Variants of a minibinder against a mycobacterial PE domain-containing protein

The target is a PE domain-containing protein from Mycobacteriaceae.

Target sequence: MANDQQVQVDHDEVKEWARRSDAIHDEFNEALSLIDEAVAEIIAEASKYTENGAPAPIYVNTVEQSKIAAGHLKEQIAKHQQNMKQDSESVLNYSEKVKEEAVESGARVASTDTHVTI

Starting binder sequence: NSFSESFDESEKSFKNAKKSLIADFAKEIKDLLKAGAFVLDEEFTEDVTKFLDDFEEGVKELVN

The two are predicted to dock like this:
């Protein structure tokens, strides 16, 4: 099957796709910061009546479990970020390979617009 | 079927995943408060629950 249109569209759209994926990656960084702020607020509430700023003993388990929950969620966010980064890199690498093959075919190609394959 | 349409679906899915992950965090903390209800005081539980509700609402506005 011919992939000529897909090759041309894939290159330009692939670069835009990778750029937009990186922007979403940065939105996940914002979420990481918000989770840290949420844990800090829970700690502040647990420390509201303490003189040393540490959580009162009655709230320590809730604070510790909240940190554990935040840690698990940050791991899931980091996994999404890593997957998106690897996908972006794979798509860009594929697009560059196809571009290099099209350039090589283009050096020969004054003879055809349908011979760019794979 | 265009590459642009496929990306728009993926972008929406990732943004929804972010929102869902934040909501899951808030729910997990609220569940912790319920599990400790026999030990925790009502003021702490209510203040943290209210914060988490406001936190979720603020995150929803950031995504939109």
């Amino acid at each position: 099957m011919a992939n000529d249109q897909q090759v041309q569209v894939d290159h330009d759209e692939v670069k835009e796709w990778a750029r937009r994926s990186d922007a979403i990656h940065d939105e996940f960084n914002e979420a990481l910061s918000l989770i840290d702020e949420a844990v800090a607020e829970i700690i502040a509430e647990a420390s509201k009546y303490t003189e040393n700023g540490a959580p009162a003993p009655i709230y320590v388990n809730t604070v510790e479990q909240s940190k554990i929950a935040a840690g698990h969620l940050k791991e899931q966010i980091a996994k999404h970020q890593q997957n998106m980064k690897q996908d972006s890199e794979s798509v860009l690498n594929y697009s560059e390979k196809v571009k290099e093959e099209a350039v090589e075919s283009g050096a020969r190609v004054a003879s055809t617009d349908t011979h760019v394959t794979i | 079927n265009s590459f642009s349409e496929s990306f728009d679906e993926s972008e929406k899915s990732f943004k929804n995943a972010k929102k869902s992950l934040i909501a899951d965090f808030a729910k997990e903390i609220k569940d912790l408060l319920k599990a400790g209800a026999f030990v925790l005081d009502e003021e702490f539980t209510e203040d943290v629950t209210k914060f988490l509700d406001d936190f979720e609402e603020g995150v929803k506005e950031l995504v939109n």

Every structure and binding effect described here is computed, and none has been measured.

1. F44L changes a phenylalanine in the binder's second helix whose ring lies among the target's Glu45, Ala46, Tyr59 and Thr62. If I had to sum up the prediction for F44L in a word, it would be worse, and by a wide margin. The variant cannot be placed reliably on the target, so there are no new contacts to read. Leucine is still hydrophobic, which suggests that this site needs the size or flat face of the ring. The starting design remains the incumbent.

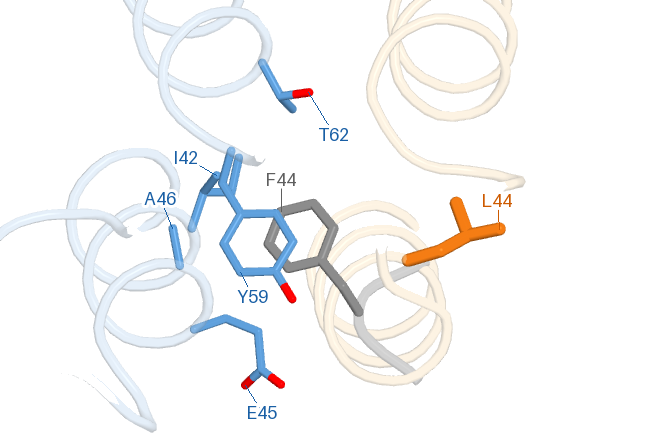
F44L beside target Glu45, Ala46, Tyr59 and Thr62, with the old side chain in gray, the new one in orange and target residues in blue. Here and below, any dashes link polar atoms that lie close in one sampled model; a bond that most other predictions lack is treated as absent in the text.

2. S10Y puts a large aromatic residue on the binder's first helix, where the serine makes no consistent contact with the target. The computed result for S10Y is tighter binding. Tyr10 rests against the target's Asp87 and hydrogen bonds to it, while binder Phe7 picks up target Ile24. Tyrosine probably helps by carrying a hydroxyl across a gap that serine cannot span, burying some surface along the way. This variant becomes the incumbent.

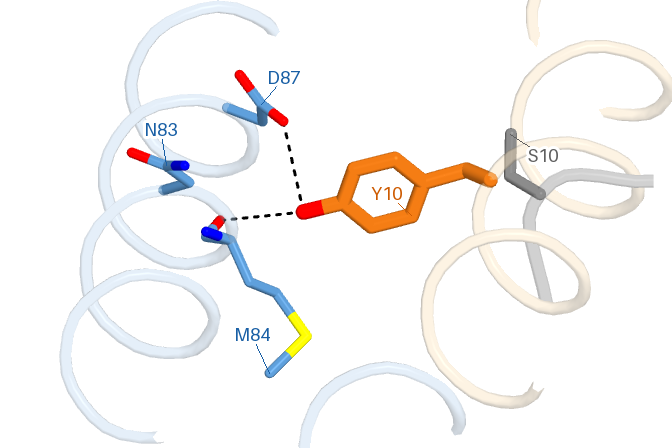
S10Y with target Asn83, Met84 and Asp87.

3. F44V swaps the ring that contacts target Glu45, Ala46, Tyr59 and Thr62 for a small branched side chain. Relative to the incumbent, F44V makes the predicted interaction much weaker. As with leucine, no dependable binding arrangement emerges. Valine fills even less space and is less comfortable in a helix, but the simplest reading of both variants is that the ring's packing is missed. Phe44 stays.

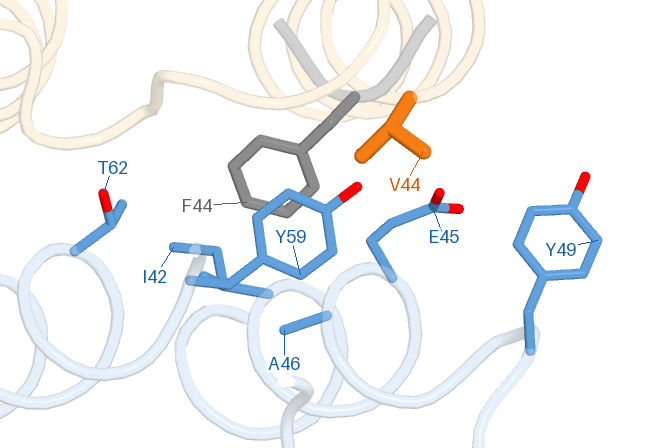
F44V among target Ile42, Glu45, Ala46, Tyr49, Tyr59 and Thr62.

4. K18L replaces a first-helix lysine that forms a salt bridge with target Glu27 and lies along target Phe28 and Ala31. If K18L is made, binding is expected to be far better. Leu18 gives up the salt bridge, keeps Phe28 and Ala31, and also reaches target Ile77. Elsewhere, binder Leu62 comes against target Ala31. These neighbours are nonpolar, so I infer that leucine fills the space without the cost of partly burying a charge. The incumbent now carries S10Y + K18L.

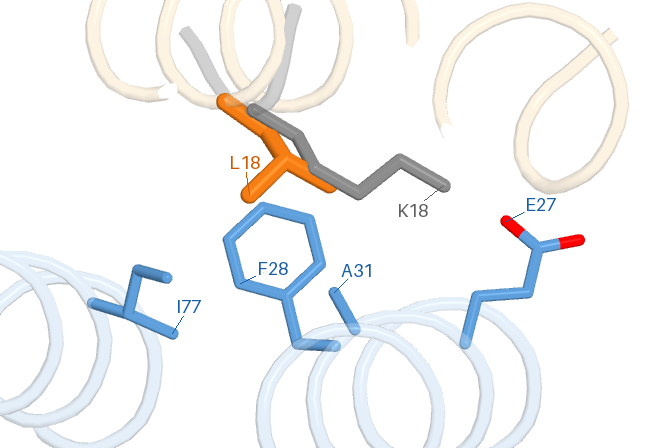
K18L with target Glu27, Phe28, Ala31 and Ile77.

5. K15L makes the same substitution one helical turn earlier, at a lysine that also pairs with target Glu27. After K15L, the binder is predicted to show a large loss in affinity relative to the incumbent. Leu15 only grazes target Ile24, Glu27 and Phe28, and the binder's N-terminal end loses contacts with target Glu13 and Ile24. Here the edit seems to surrender a useful charge pair with almost no packing in return. Lys15 is retained.

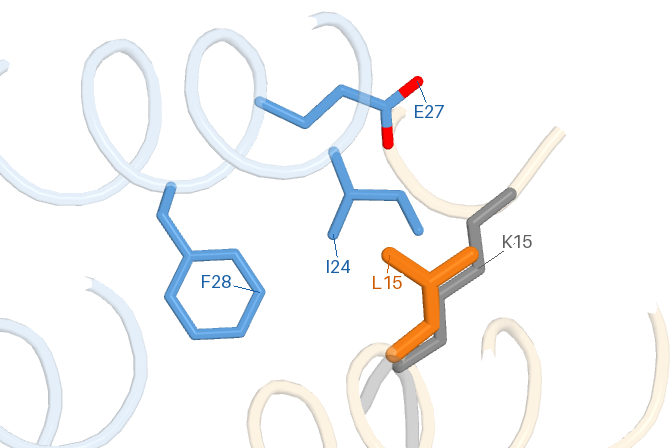
K15L with target Ile24, Glu27 and Phe28.

6. L18Y + F44V alters both binder helices: Leu18 touches target Phe28, Ala31 and Ile77, and Phe44 sits among target Glu45, Ala46, Tyr59 and Thr62. With this pair, the modelled binder grips the target far less well, and its position is too uncertain to describe. F44V was damaging alone and could account for the result. Tyrosine may also crowd the site at position 18, but this variant cannot tell us that. Neither edit is kept.

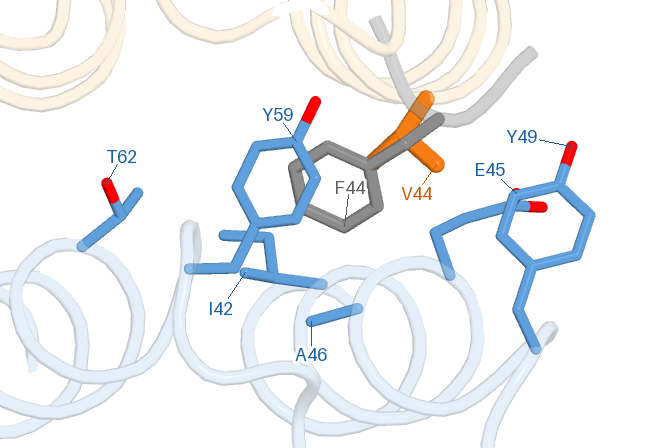
The F44V edit of the pair, with target Glu45, Ala46, Tyr59 and Thr62.

7. D41L falls in the loop between the binder's helices, where the aspartate hydrogen bonds to target Tyr59. In brief, the prediction for D41L is much worse. There is no trustworthy structure of the complex to inspect. Leucine's side chain cannot make that hydrogen bond, and aspartate often stabilizes turns and the starts of helices, so the edit may cost both a contact and the local shape. The incumbent stands.

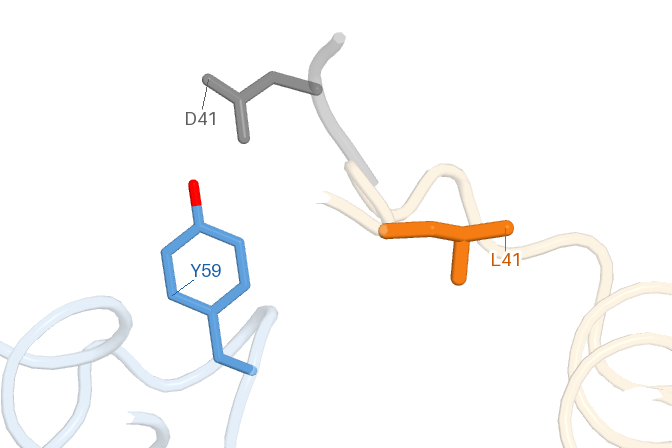
D41L beside target Tyr59.

8. D47K + F51I changes two residues of the second helix. Asp47 forms a salt bridge with target Lys48 but lies against the like-charged target Glu45, while Phe51 contacts target Ala38 and Glu41. Binding is computed to be tighter for the pair. Lys47 still lies against Glu45, now with the opposite charge, though it is also near the positive Lys48. Ile51 keeps the ring's partners and adds target Ile42, which binder Val48 now touches too. Either relief of repulsion at Glu45 or a better fit around Ile42 could be responsible, and this variant does not separate them. Both edits join the incumbent.

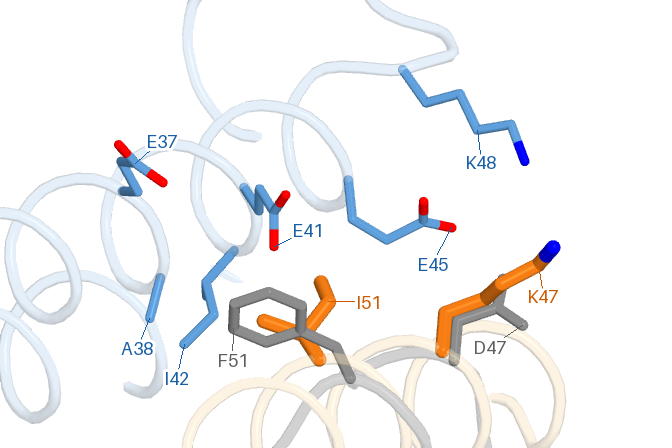
D47K + F51I with target Ala38, Glu41, Ile42, Glu45 and Lys48.

9. L40S + V48I replaces the loop leucine that leans on target Tyr59 and enlarges the second-helix valine next to target Ile42. Compared with the incumbent, the pair makes the modelled interaction far weaker. Ser40 has no lasting target contact, Ile48 meets target Thr62 instead, and the whole binder shifts, with its Phe3 leaving target Glu13 and Trp17. I suspect the leucine helps hold the binder in register, although the extra bulk at position 48 could also contribute. Both edits are dropped.

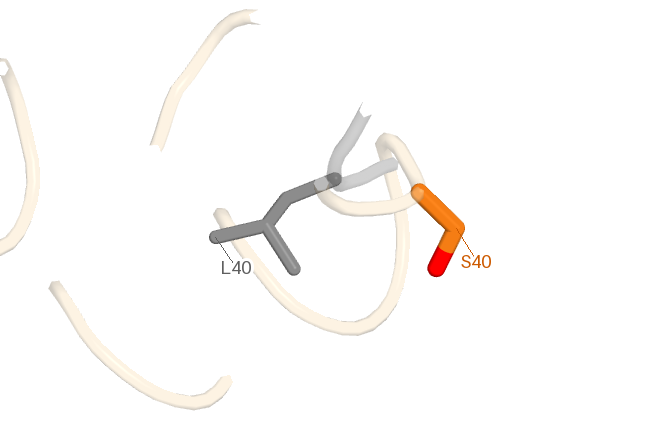
The L40S edit of the pair, with no target residues drawn.

10. F25Y adds a hydroxyl to a first-helix ring that covers target Ala69, Ala70 and Leu73. If F25Y is made, binding is expected to be comparable. Tyr25 preserves that packing and hydrogen bonds to the backbone of target Ser66. A hydroxyl has to give up water to enter an interface, and the new bond may do no more than repay that cost. The incumbent keeps Phe25.

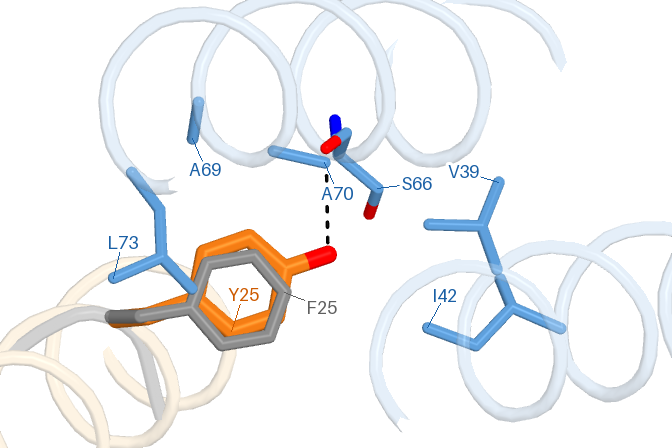
F25Y with target Ser66, Ala69, Ala70 and Leu73.

11. F44V + I51Q removes the ring beside target Glu45, Ala46, Tyr59 and Thr62, and puts a polar residue where isoleucine contacts target Ala38, Glu41 and Ile42. After these edits, the binder shows a loss in predicted affinity. Val44 reaches only Glu45 and Tyr59, and Gln51 merely brushes target Glu41, Ile42 and Glu45. Binder Val39 also loses target Ile58. Thinner packing at position 44 fits the earlier variants, though the glutamine's share is unknown. Neither edit goes forward.

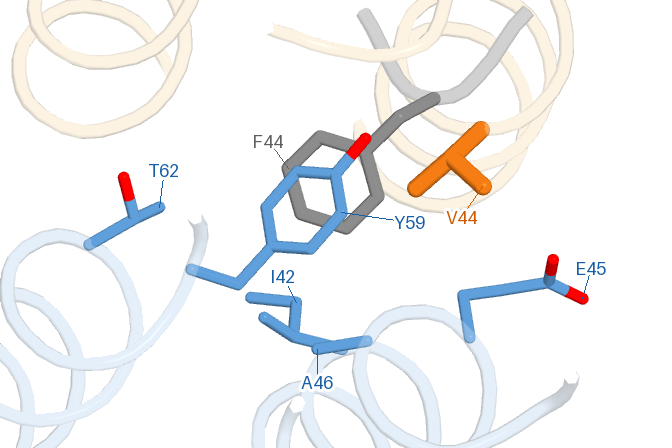
The F44V edit of the pair, with target Ile42, Glu45, Ala46, Tyr59 and Thr62.

12. F14A cuts back to a methyl group a first-helix ring that lies against target Phe28, His80 and Met84. With F14A, the binder is predicted to grip the target about as well as before. Ala14 makes only glancing contact with those residues and target Ile24, while binder Ile22 regains a contact with target Ile35. The contacts do not really explain why so large a deletion is tolerated. Phe14 stays in the incumbent.

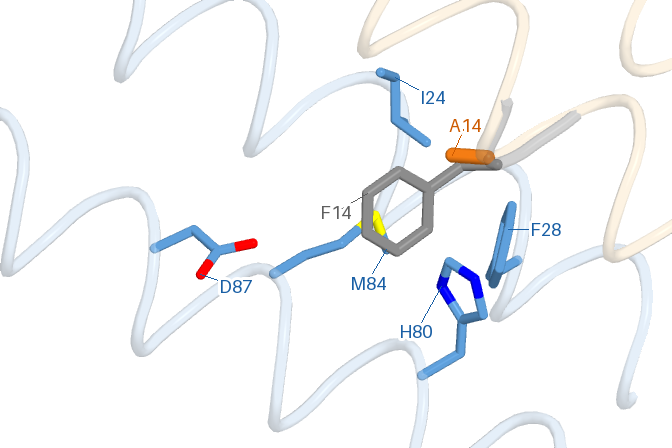
F14A with target Ile24, Phe28, His80 and Met84.

13. L40Y puts an aromatic residue in place of the loop leucine that rests on target Tyr59. My short verdict on the prediction for L40Y is far worse. Tyr40 finds no stable partner and the binder moves, so that even its distant Tyr10 loses target Trp17 and Asp87. Because this is a single edit, it ties the shift to position 40. The compact, nonpolar leucine probably seats the loop in a way that tyrosine cannot. The incumbent is unchanged.

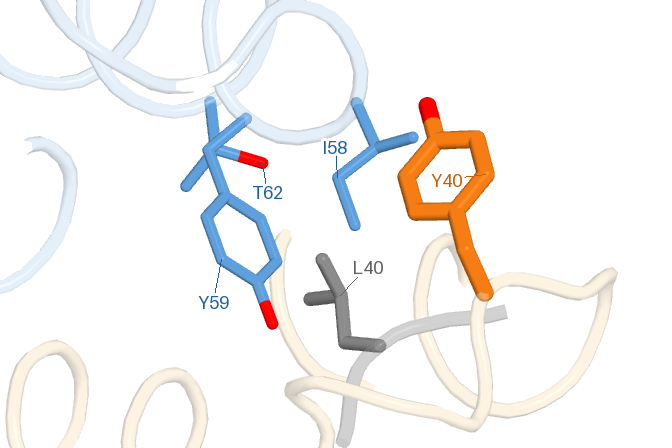
L40Y with target Ile58, Tyr59 and Thr62.

14. I51S places a small polar residue where the binder's isoleucine touches target Ala38, Glu41 and Ile42. Computed binding for I51S is essentially unaltered. Ser51 stays against Glu41 and hydrogen bonds to it, and binder Ile29 takes up contact with target Ile42, which together may offset the lost packing. Isoleucine thus appears dispensable here, a reason not to credit its packing alone for the gain from D47K + F51I. The incumbent retains Ile51.

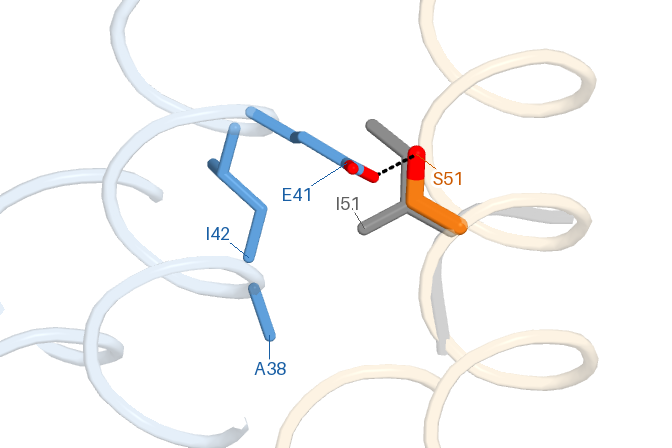
I51S with target Ala38, Glu41 and Ile42.

15. L21E introduces a charge on the first helix, where the leucine contacts target Gln76. Relative to the incumbent, L21E makes the predicted interaction neither stronger nor weaker. Glu21 keeps Gln76 and adds packing and a hydrogen bond with target His80, while binder Phe14 loses target Phe28 and binder Leu18 loses target Ala31. These polar neighbours seem to accept either side chain, with gains and losses roughly cancelling. Leu21 remains.

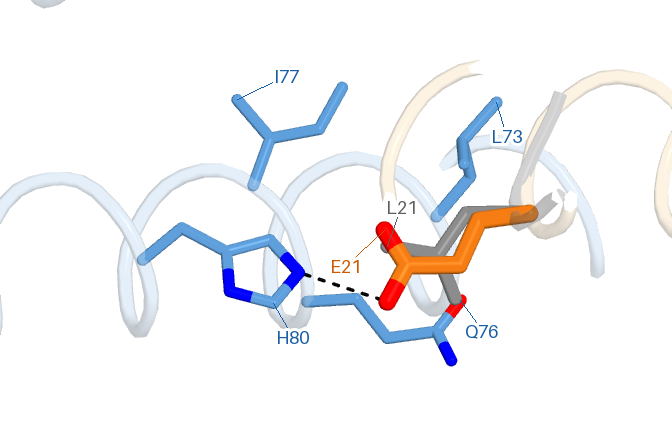
L21E with target Leu73, Gln76, Ile77 and His80.

16. F7Y + V39I makes a conservative change near each end of the first helix. Phe7 lies against target Trp17, Arg20, Ser21 and Ile24, and Val39 against target Ile58. With both edits made, binding is expected to be much the same. Tyr7 keeps most of the packing and hydrogen bonds to the side chain and backbone of Ser21, whereas Ile39 scarcely reaches Ile58. The edits may each be neutral or may offset one another. Neither is adopted.

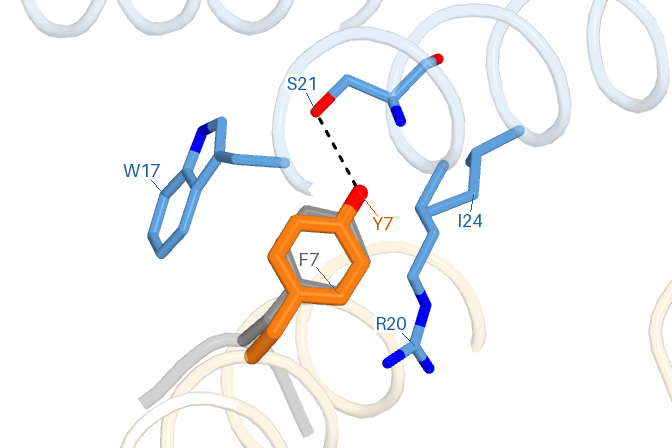
The F7Y edit of the pair, with target Trp17, Arg20, Ser21 and Ile24.

17. L40D exchanges the loop leucine on target Tyr59 for a short acidic residue. After L40D, the binder is predicted to lose a great deal of affinity. Asp40 makes no persistent contact, and the binder again slips, breaking the hydrogen bond from its Tyr10 to target Asp87. Serine, tyrosine and aspartate differ widely, yet each accompanies a shift, so losing the leucine's fit is a likelier common cause than charge. Leu40 is kept.

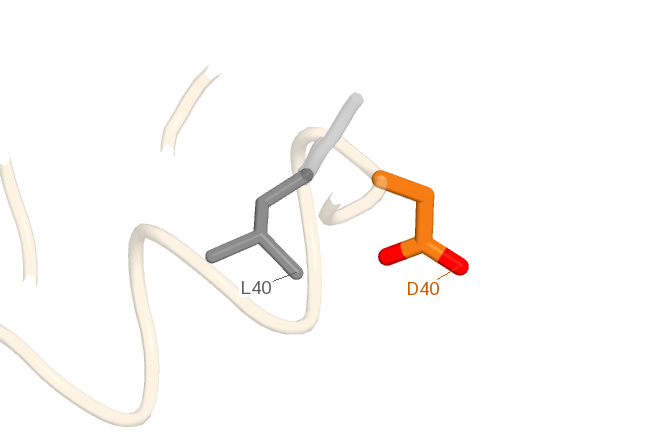
L40D in the binder's loop, with no target residues drawn.

18. F55I replaces a second-helix ring that sits over target Leu34, Ile35 and Ala38. With F55I, the modelled binder holds the target about equally well. Ile55 touches the same residues, and binder Ile22 also meets target Ile35. This hydrophobic patch appears satisfied by a branched aliphatic side chain, unlike the site around binder Phe44. The incumbent keeps Phe55.

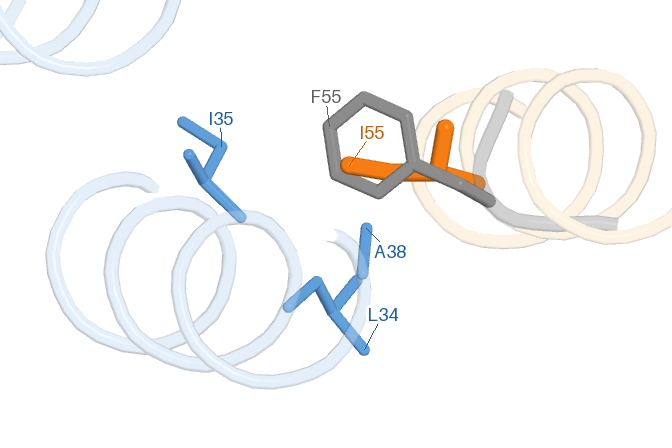
F55I with target Leu34, Ile35 and Ala38.

The best design overall is the incumbent from variant 8, carrying S10Y + K18L + D47K + F51I. It is predicted to bind far better than the starting design, and its interface is modelled with confidence.

Final binder sequence: NSFSESFDEYEKSFKNALKSLIADFAKEIKDLLKAGAFVLDEEFTEKVTKILDDFEEGVKELVN

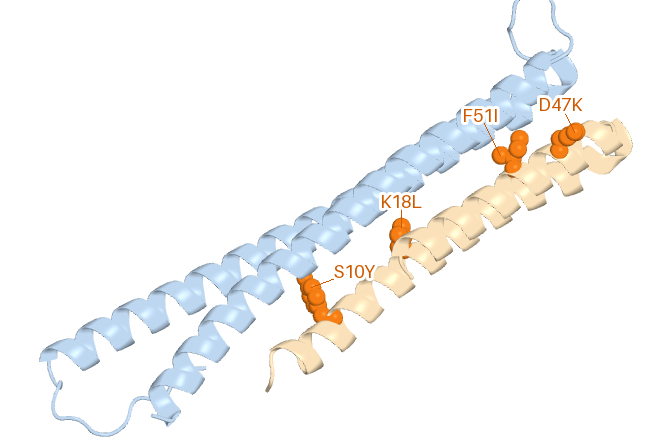
The whole final complex, with the target in pale blue, the binder in pale orange and the side chains that differ from the start as orange spheres.

The predictions favor a binder whose loop and adjoining helix fit closely around target Tyr59. That means leucine at binder position 40, a hydrogen-bonding aspartate at 41 and a phenylalanine ring at 44. Along the first helix, they favor a tyrosine at 10 to reach target Asp87, a lysine at 15 to pair with target Glu27, and a leucine at 18 for the nonpolar patch of target Phe28, Ala31 and Ile77. On the second helix, Lys47 and Ile51 are favored as a pair, although serine serves about as well at 51.

Binder positions 14, 21, 25 and 55 each tolerate the substitution tried, as do 7 and 39 when changed together, and an added hydrogen bond at 21 or 25 brings no predicted gain. The changes to avoid are smaller aliphatic residues at 44, polar residues or tyrosine at 40, and leucine at 15 or 41. On this target, trading a polar contact for a hydrophobic side chain appears to pay only where there is a nonpolar surface within its reach.